The target is a SprT-like domain-containing protein from Pseudomonadota, and the sequence studied here may be just one of its domains. The binder is a nanobody of 114 residues.

Target sequence: MDLSVAEALAQRELRRFPQLADWSFGWNRRRRAHGLCRYDRCRIELSALLTAREPDSALILNTIRHEIAHALAGPRAGHGPRWRVWAERVGCTHIASTRAASPEAEPLPARYVLVAIVDGQEQVICHYHRRPSRAFLDSLPHRHVRGRPETRGTLRLERVKTTG

Starting nanobody: QVQLVESGGGLVQAGGSLRLSCAASGSIDDAVQAGWYRQAPGKQRELVAAILLGRLTFYADSVKGRFTLSRDNAKNTVYLQMNSLKPEDTAVYYCNVIFETSYWGQGTQVTVSS

The predicted pose of the binder on its target:
């Protein structure tokens, strides 16, 4: 996706939310994360490399909305219930089906979901473009959904391709 | 804050050549993107050519083989060599440099007569 088009899209999406009037958009040089929410700078970011190589604008829009949901939910929400409420309100969807991959798409978005058991039901807590670090994965047995300590020990990473 | 000053635009006959220059007020070594966009009357701005992360060069299909993007980091300058110009290349050409945010030049008019 052309970086100037993606930047305009991100600015448009930020303007939807008066609560984020002091927030801005920026580019980063990260090679593994498509997007980032910088609470210390009140900024949402996209990877220049991964955005430039992504032919599907719907995936770019979803990444922008994912980071805006983080900005709205706050630094302590993670991908918990507060984040999920905002993700729905901003229009961040779970992994959208793409009808075709571009031959020039490289790398493809990594497709992982973090799931937990909430109220006896499997819930998607977070989406990752790439596989999280070994240190993060080793910490999962001790983590829980924010505000839901009973979810401790239920967190696991799943690869989305298991559905297709 | 970085300022961008374009030069080298003008009127040229079809088949002719122009070289656009964009002088930056500061270093462009760490730019995420440096390149050129164009906007024809009544059309959306489009990417013409860019260097991404200092190493990946992109050209629009309509200009491949005719246009050459280069930069001189010592002079903080980006160049667009435009050869075999066509009337459809007529547009305002904008320099673009991206660090954390985008910086744009004022634009330079290129007019290609048939």
């Amino acid at each position: 996706m052309d970086l100037s088009v993606a930047e305009a899209l991100a600015q448009r999406e930020l303007r939807r939310f008066p609560q984020l009037a002091d927030w801005s958009f920026g580019w980063n040089r990260r090679r593994r994360a498509h997007g980032l929410c910088r609470y210390d700078r009140c900024r949402i970011e996209l990877s220049a490399l991964l955005t430039a190589r992504e032919p599907d604008s719907a995936l770019i829009l979803n990444t922008i909305r994912h980071e805006i949901a983080h900005a709205l939910a706050g630094p302590r929400a993670g991908h918990g219930p507060r984040w999920r409420v905002w993700a729905e309100r901003v229009g961040c969807t779970h992994i959208a089906s793409t009808r075709a991959a571009s031959p020039e798409a490289e790398p493809l978005p990594a497709r992982y979901v973090l799931v937990a058991i909430v109220d006896g039901q499997e819930q998607v807590i977070c989406h990752y473009h790439r596989r999280p670090s070994r240190a993060f994965l080793d910490s999962l047995p001790h983590r829980h959904v924010r505000g839901r300590p009973e979810t401790r020990g239920t967190l696991r990473l799943e690869r989305v391709k298991t559905t297709g | 804050q970085v300022q961008l000053v374009e030069s080298g635009g003008g009127l040229v006959q079809a088949g002719g050549s122009l070289r656009l220059s964009c002088a930056a007020s500061g270093s462009i070594d760490d730019a995420v993107q440096a390149g050129w966009y164009r906007q024809a009357p009544g059309k959306q701005r489009e990417l013409v050519a860019a260097i991404l992360l200092g190493r990946l060069t992109f050209y629009a299909d309509s200009v491949k083989g005719r246009f050459t993007l280069s930069r001189d980091n010592a002079k903080n300058t980006v160049y667009l060599q435009m050869n075999s110009l066509k009337p459809e290349d007529t547009a305002v050409y904008y320099c673009n440099v991206i660090f954390e945010t985008s910086y744009w030049g004022q634009g330079t008019q290129v007019t290609v007569s048939s």

The site on the target combines helical residues (Leu3, Ser4, Glu7, Ala48, Leu49, Ala52, Arg53), strand residues (Phe25 through Asn28, Arg43) and loop residues (Asp2, Arg29, Arg31). Numbering is sequential along each chain and follows no antibody scheme.

Every structure and every effect on binding described here comes from computation, not experiment. Each trial mutates the baseline, the best nanobody so far, and is compared with it.

## Trial 1: L53F

Binder Leu53, in CDR2, rests against target Arg29 and Leu49. Engineered into the baseline, L53F is predicted to loosen binding. The variant cannot be placed reliably, so its contacts are unknown. The larger ring may be hard to accommodate with the loop as it stands.

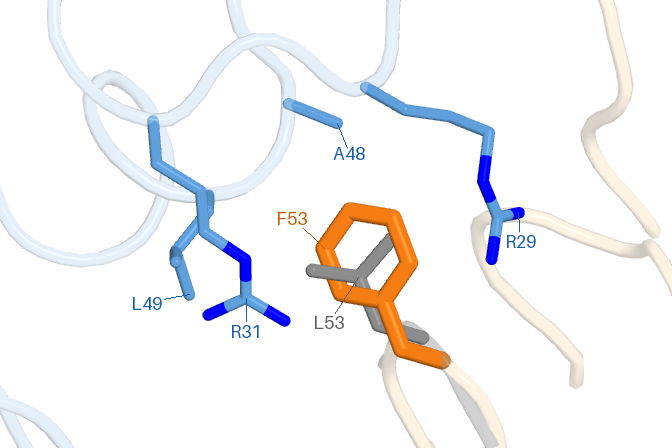
L53F near target Arg29, Arg31, Ala48 and Leu49, with the old side chain gray, the new one orange and target residues blue. These views use one predicted model apiece and draw its polar contacts as dashes; the text goes by what most predictions agree on, which may be fewer bonds.

## Trial 2: D30G+L53G

Binder Asp30, in CDR1, makes a backbone hydrogen bond to target Arg29, which binder Leu53 also touches. With both changed to glycine, predicted binding worsens. No dependable pose emerges. Lost hydrophobic surface and added loop flexibility are both plausible costs.

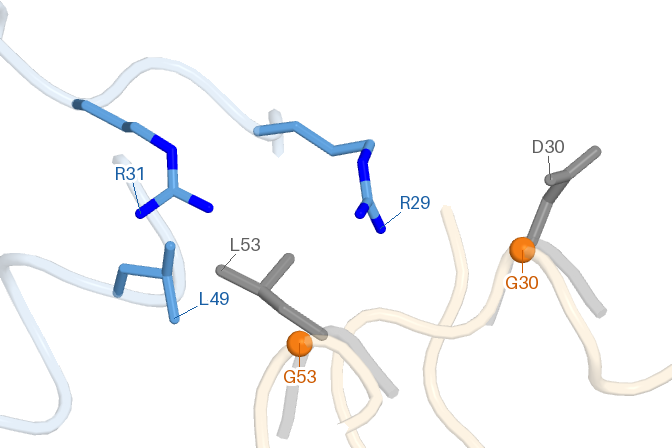
D30G+L53G with target Arg29, Arg31 and Leu49.

## Trial 3: V32I+F58L

Binder Val32, in CDR1, touches target Ala48, while Phe58 in CDR2 has no consistent partner. Relative to the baseline, V32I+F58L seems to favor complex formation in the model, and both mutations are kept.

Ile32 now lies against target Trp27, Asn28 and Arg29, and binder Thr101 gains a hydrogen bond to target Glu7. Leu58 makes no lasting contact. Isoleucine's extra carbon probably helps it reach the strand, although neither mutation is tested alone.

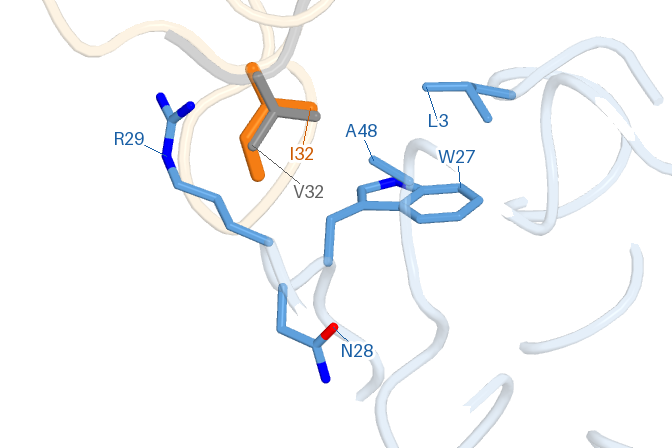
V32I with target Leu3, Trp27, Asn28, Arg29 and Ala48.

## Trial 4: Q33Y

Binder Gln33, in CDR1, sits against target Leu3. Consider Q33Y, which tends to improve computed binding and so joins the baseline.

Tyr33 keeps the same partner, and its ring probably covers that leucine better than a polar amide does. Binder Leu52 gains contact with target Ala48, and binder Glu100 presses against target Arg43, though it also nears the like-charged target Glu45. The contact between binder Ile98 and target Leu3 goes, as does the Thr101 hydrogen bond.

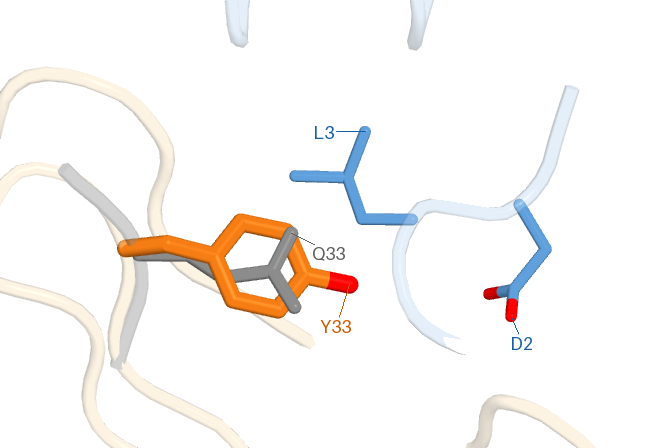
Q33Y with target Asp2 and Leu3, the old binder laid onto the new pose.

## Trial 5: G54D

Binder Gly54, in CDR2, has no stable contact with the target. With G54D, predicted affinity stays about where it was, and the baseline is unchanged. Asp54 finds no partner either, which may explain the indifference, although binder Glu100 loses its packing against target Arg43.

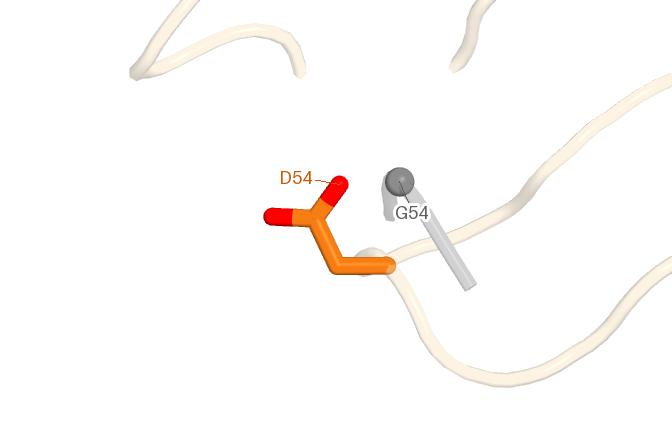
G54D, with no target residue close enough to be drawn.

## Trial 6: L53F+L56S

In CDR2, binder Leu53 meets target Arg29 and Leu49, and binder Leu56 only grazes that leucine. L53F+L56S, compared with the baseline, is predicted to reduce affinity sharply. The pose is uncertain. Serine may remove hydrophobic support from a loop already coping with a larger ring, but the two effects cannot be separated.

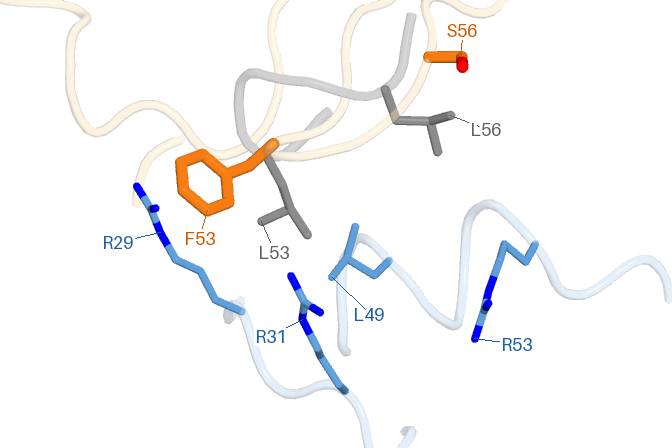
L53F+L56S with target Arg29, Arg31, Leu49 and Arg53.

## Trial 7: L53F+F99Y

Here the change at binder Leu53, beside target Arg29 and Leu49, accompanies one at CDR3 Phe99, which brushes target Trp27. Built into the baseline, L53F+F99Y loosens modelled binding.

Phe53 retains both partners, while Tyr99 has no regular contact. Binder Glu100 loses its packing against target Arg43, but an unfavorable approach between binder Arg55 and target Arg31 also disappears. These mixed changes do not clearly explain the result.

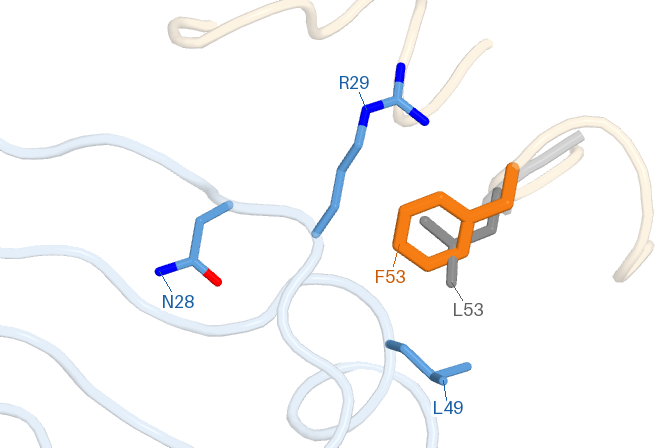
L53F with target Asn28, Arg29 and Leu49, the old binder laid onto the new pose.

## Trial 8: L53D+E100Q

Binder Leu53 covers target Leu49 and Arg29. Binder Glu100, in CDR3, forms a backbone-to-backbone hydrogen bond with target Trp27 and salt bridges with target Arg41 and Arg43. Under L53D+E100Q, predicted binding becomes far worse.

No trustworthy pose results. Aspartate brings charge to a hydrophobic contact, and glutamine removes the charge that pairs with the arginines, so either could be responsible.

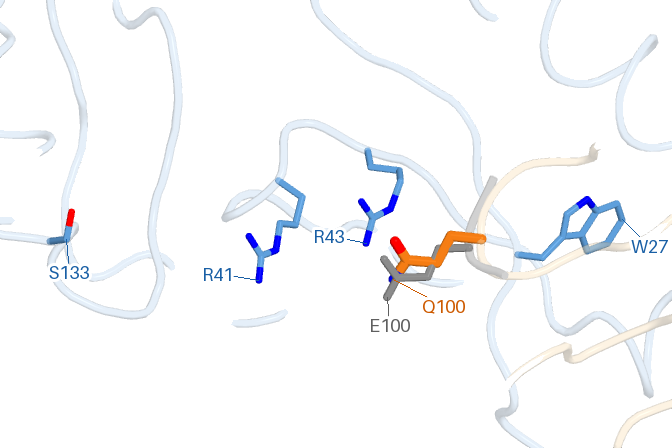
E100Q with target Trp27, Arg41, Arg43 and Ser133.

## Trial 9: I32Y+I98V

Binder Ile32 lies along target Trp27, Asn28 and Arg29, and binder Ile98 in CDR3 also touches Trp27. In the model, I32Y+I98V seems to disfavor complex formation strongly. The binding mode is unresolved. Tyrosine may crowd the strand, while the shorter valine may leave a gap beside the tryptophan.

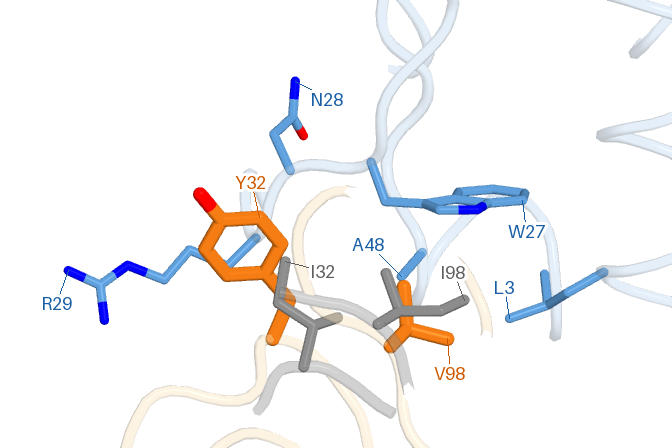
I32Y+I98V with target Leu3, Trp27, Asn28, Arg29 and Ala48.

## Trial 10: L52F

Binder Leu52, in CDR2, nestles against target Ala48 and Leu49. Take L52F, which worsens computed binding greatly. There is no reliable structure to inspect, but since both residues are hydrophobic, size or shape is the likely problem against this helix.

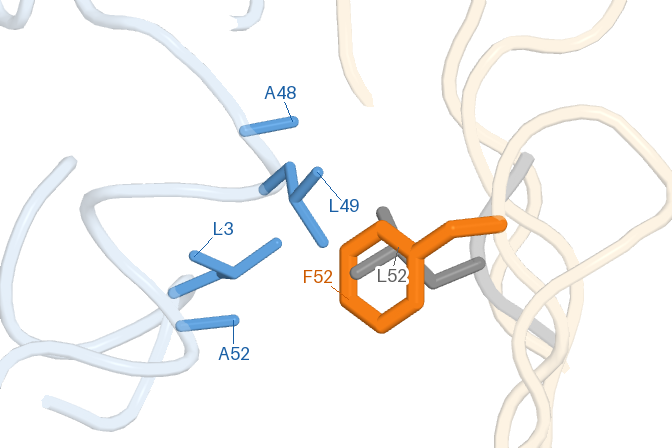
L52F with target Leu3, Ala48, Leu49 and Ala52.

## Trial 11: S102D

Binder Ser102, in CDR3, hydrogen-bonds to target Glu7. With S102D, predicted affinity falls steeply. The pose is unsettled, but the chemistry suggests a cause: a hydrogen-bond donor gives way to a negative charge facing another negative charge.

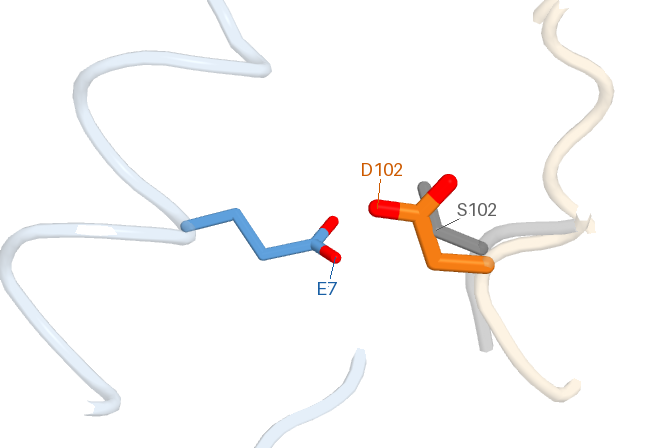
S102D with target Glu7, the variant laid onto the earlier design's pose.

## Trial 12: D30H+T101L

Binder Asp30 bonds through the backbone to target Arg29, and Thr101 in CDR3 skims target Phe25. D30H+T101L is predicted to roughly preserve affinity, so the baseline stays.

His30 keeps the backbone bond. Leu101 makes only glancing contact with target Ser24, Phe25, Gly26 and Arg43, probably too little to add much.

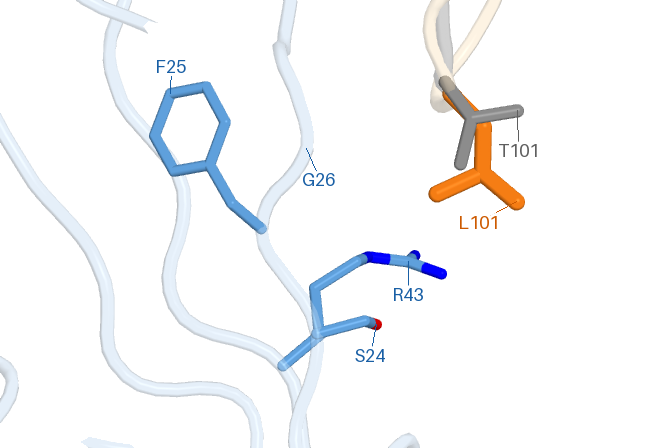
T101L with target Ser24, Phe25, Gly26 and Arg43.

## Trial 13: D30E+I32M

Binder Asp30 and Ile32 both meet target Arg29, and Ile32 also covers target Trp27 and Asn28. Introduced together, D30E+I32M loosens predicted binding.

Glu30 retains the backbone bond, and Met32 keeps isoleucine's partners while adding target Ala48. Binder Glu100 loses its packing against target Arg43 but moves away from target Glu45. The contacts offer no clear explanation, though methionine's flexibility could be a cost.

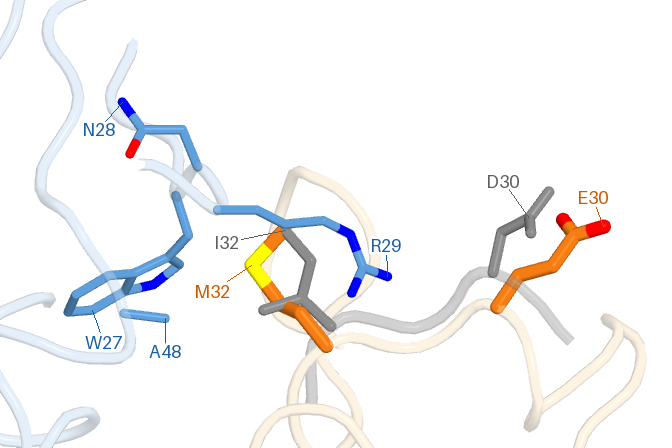
D30E+I32M with target Trp27, Asn28, Arg29 and Ala48.

## Trial 14: L53Y+S102D

Binder Leu53 touches target Arg29 and Leu49, while binder Ser102 bonds to target Glu7. For L53Y+S102D, computed binding is much worse, and the variant cannot be positioned with confidence. S102D alone causes a large predicted loss, so this says little about tyrosine.

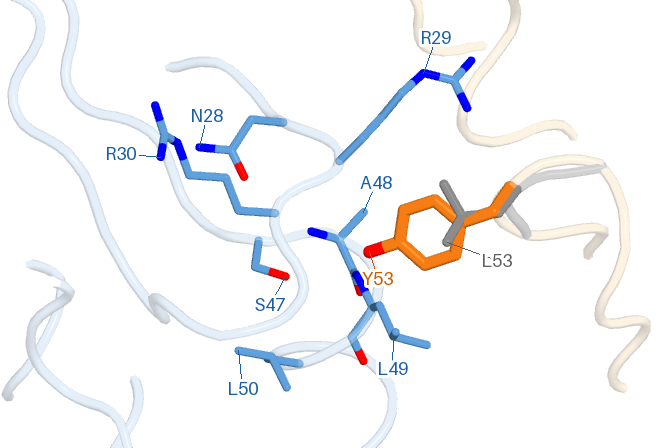
L53Y with target Asn28, Arg29, Arg30 and Ser47 through Leu50, the variant laid onto the earlier design's pose.

## Trial 15: L53F+G54D

Binder Leu53 leans on target Arg29 and Leu49, while neighboring Gly54 has no partner. Relative to the baseline, L53F+G54D seems to favor the modelled complex, and both mutations are kept.

Phe53 holds the same partners, but Asp54 now touches target Leu49 and forms a salt bridge with target Arg53. Binder Leu52 gains target Ala52, and binder Leu56 gains target Arg53. Binder Arg55 moves away from target Arg31, while binder Glu100 again loses packing against target Arg43.

G54D alone is neutral in the predictions, and every other variant carrying L53F does worse than its baseline. The pair therefore appears to cooperate, perhaps by reseating CDR2 against the helix.

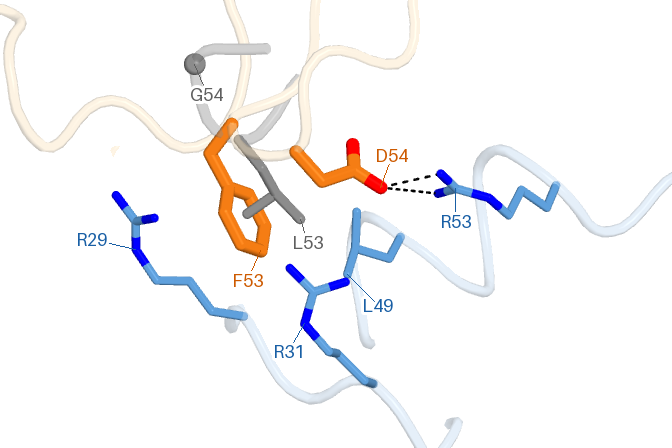
L53F+G54D with target Arg29, Arg31, Leu49 and Arg53.

## Trial 16: D30K

Binder Asp30 still makes its backbone hydrogen bond to target Arg29. With D30K, predicted affinity drops sharply, and no convincing pose remains. Histidine and glutamate both preserve that bond, so lysine's positive charge near the arginine is a plausible cause.

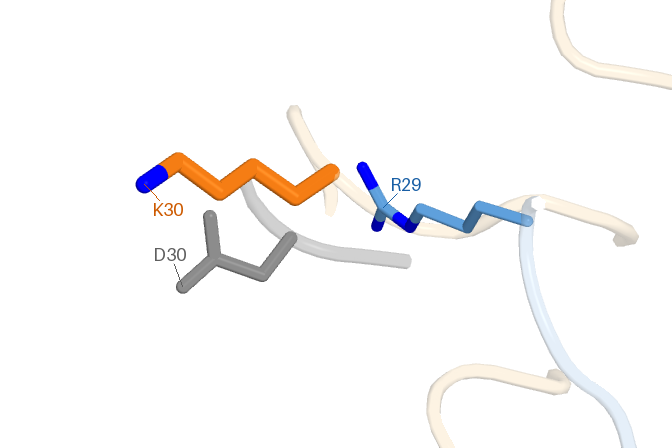
D30K with target Arg29.

## What the target wants from a binder

The best design comes from trial 15 and carries V32I+Q33Y+L53F+G54D+F58L. It is predicted to bind far better than the start, with moderate confidence in its modelled interface.

Final nanobody: QVQLVESGGGLVQAGGSLRLSCAASGSIDDAIYAGWYRQAPGKQRELVAAILFDRLTLYADSVKGRFTLSRDNAKNTVYLQMNSLKPEDTAVYYCNVIFETSYWGQGTQVTVSS

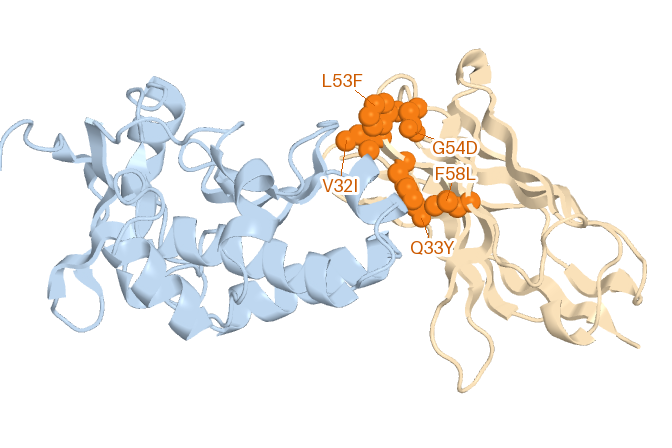
The whole final complex, with the target pale blue, the binder pale orange and side chains that differ from the start as orange spheres.

The predictions favor a hydrophobic center of well-matched side chains. Binder Ile32 and Ile98 cover target Trp27, and an aromatic Tyr33 suits target Leu3. In CDR2, Leu52 fits against target Leu49 and Ala52, and Leu56 meets target Arg53. Phenylalanine at binder position 53 is favored only alongside Asp54, which supplies a salt bridge to target Arg53.

Around that center, the models favor complementary polar groups: acidic binder Glu100 for target Arg43, a neutral donor such as binder Ser102 for target Glu7, and backbone bonds from binder positions 30 and 100 to target Arg29 and Trp27. Framework Tyr37 and Trp104, never varied here, contact target Ser4, and Tyr37 also hydrogen-bonds to target Asp2.

The clearest things to avoid in the binder, according to single-mutation predictions, are lysine at 30, phenylalanine at 52 and aspartate at 102. Paired mutations also caution, less conclusively, against tyrosine or methionine at 32, glycine or aspartate at 53, serine at 56, valine at 98 and loss of the charge at 100.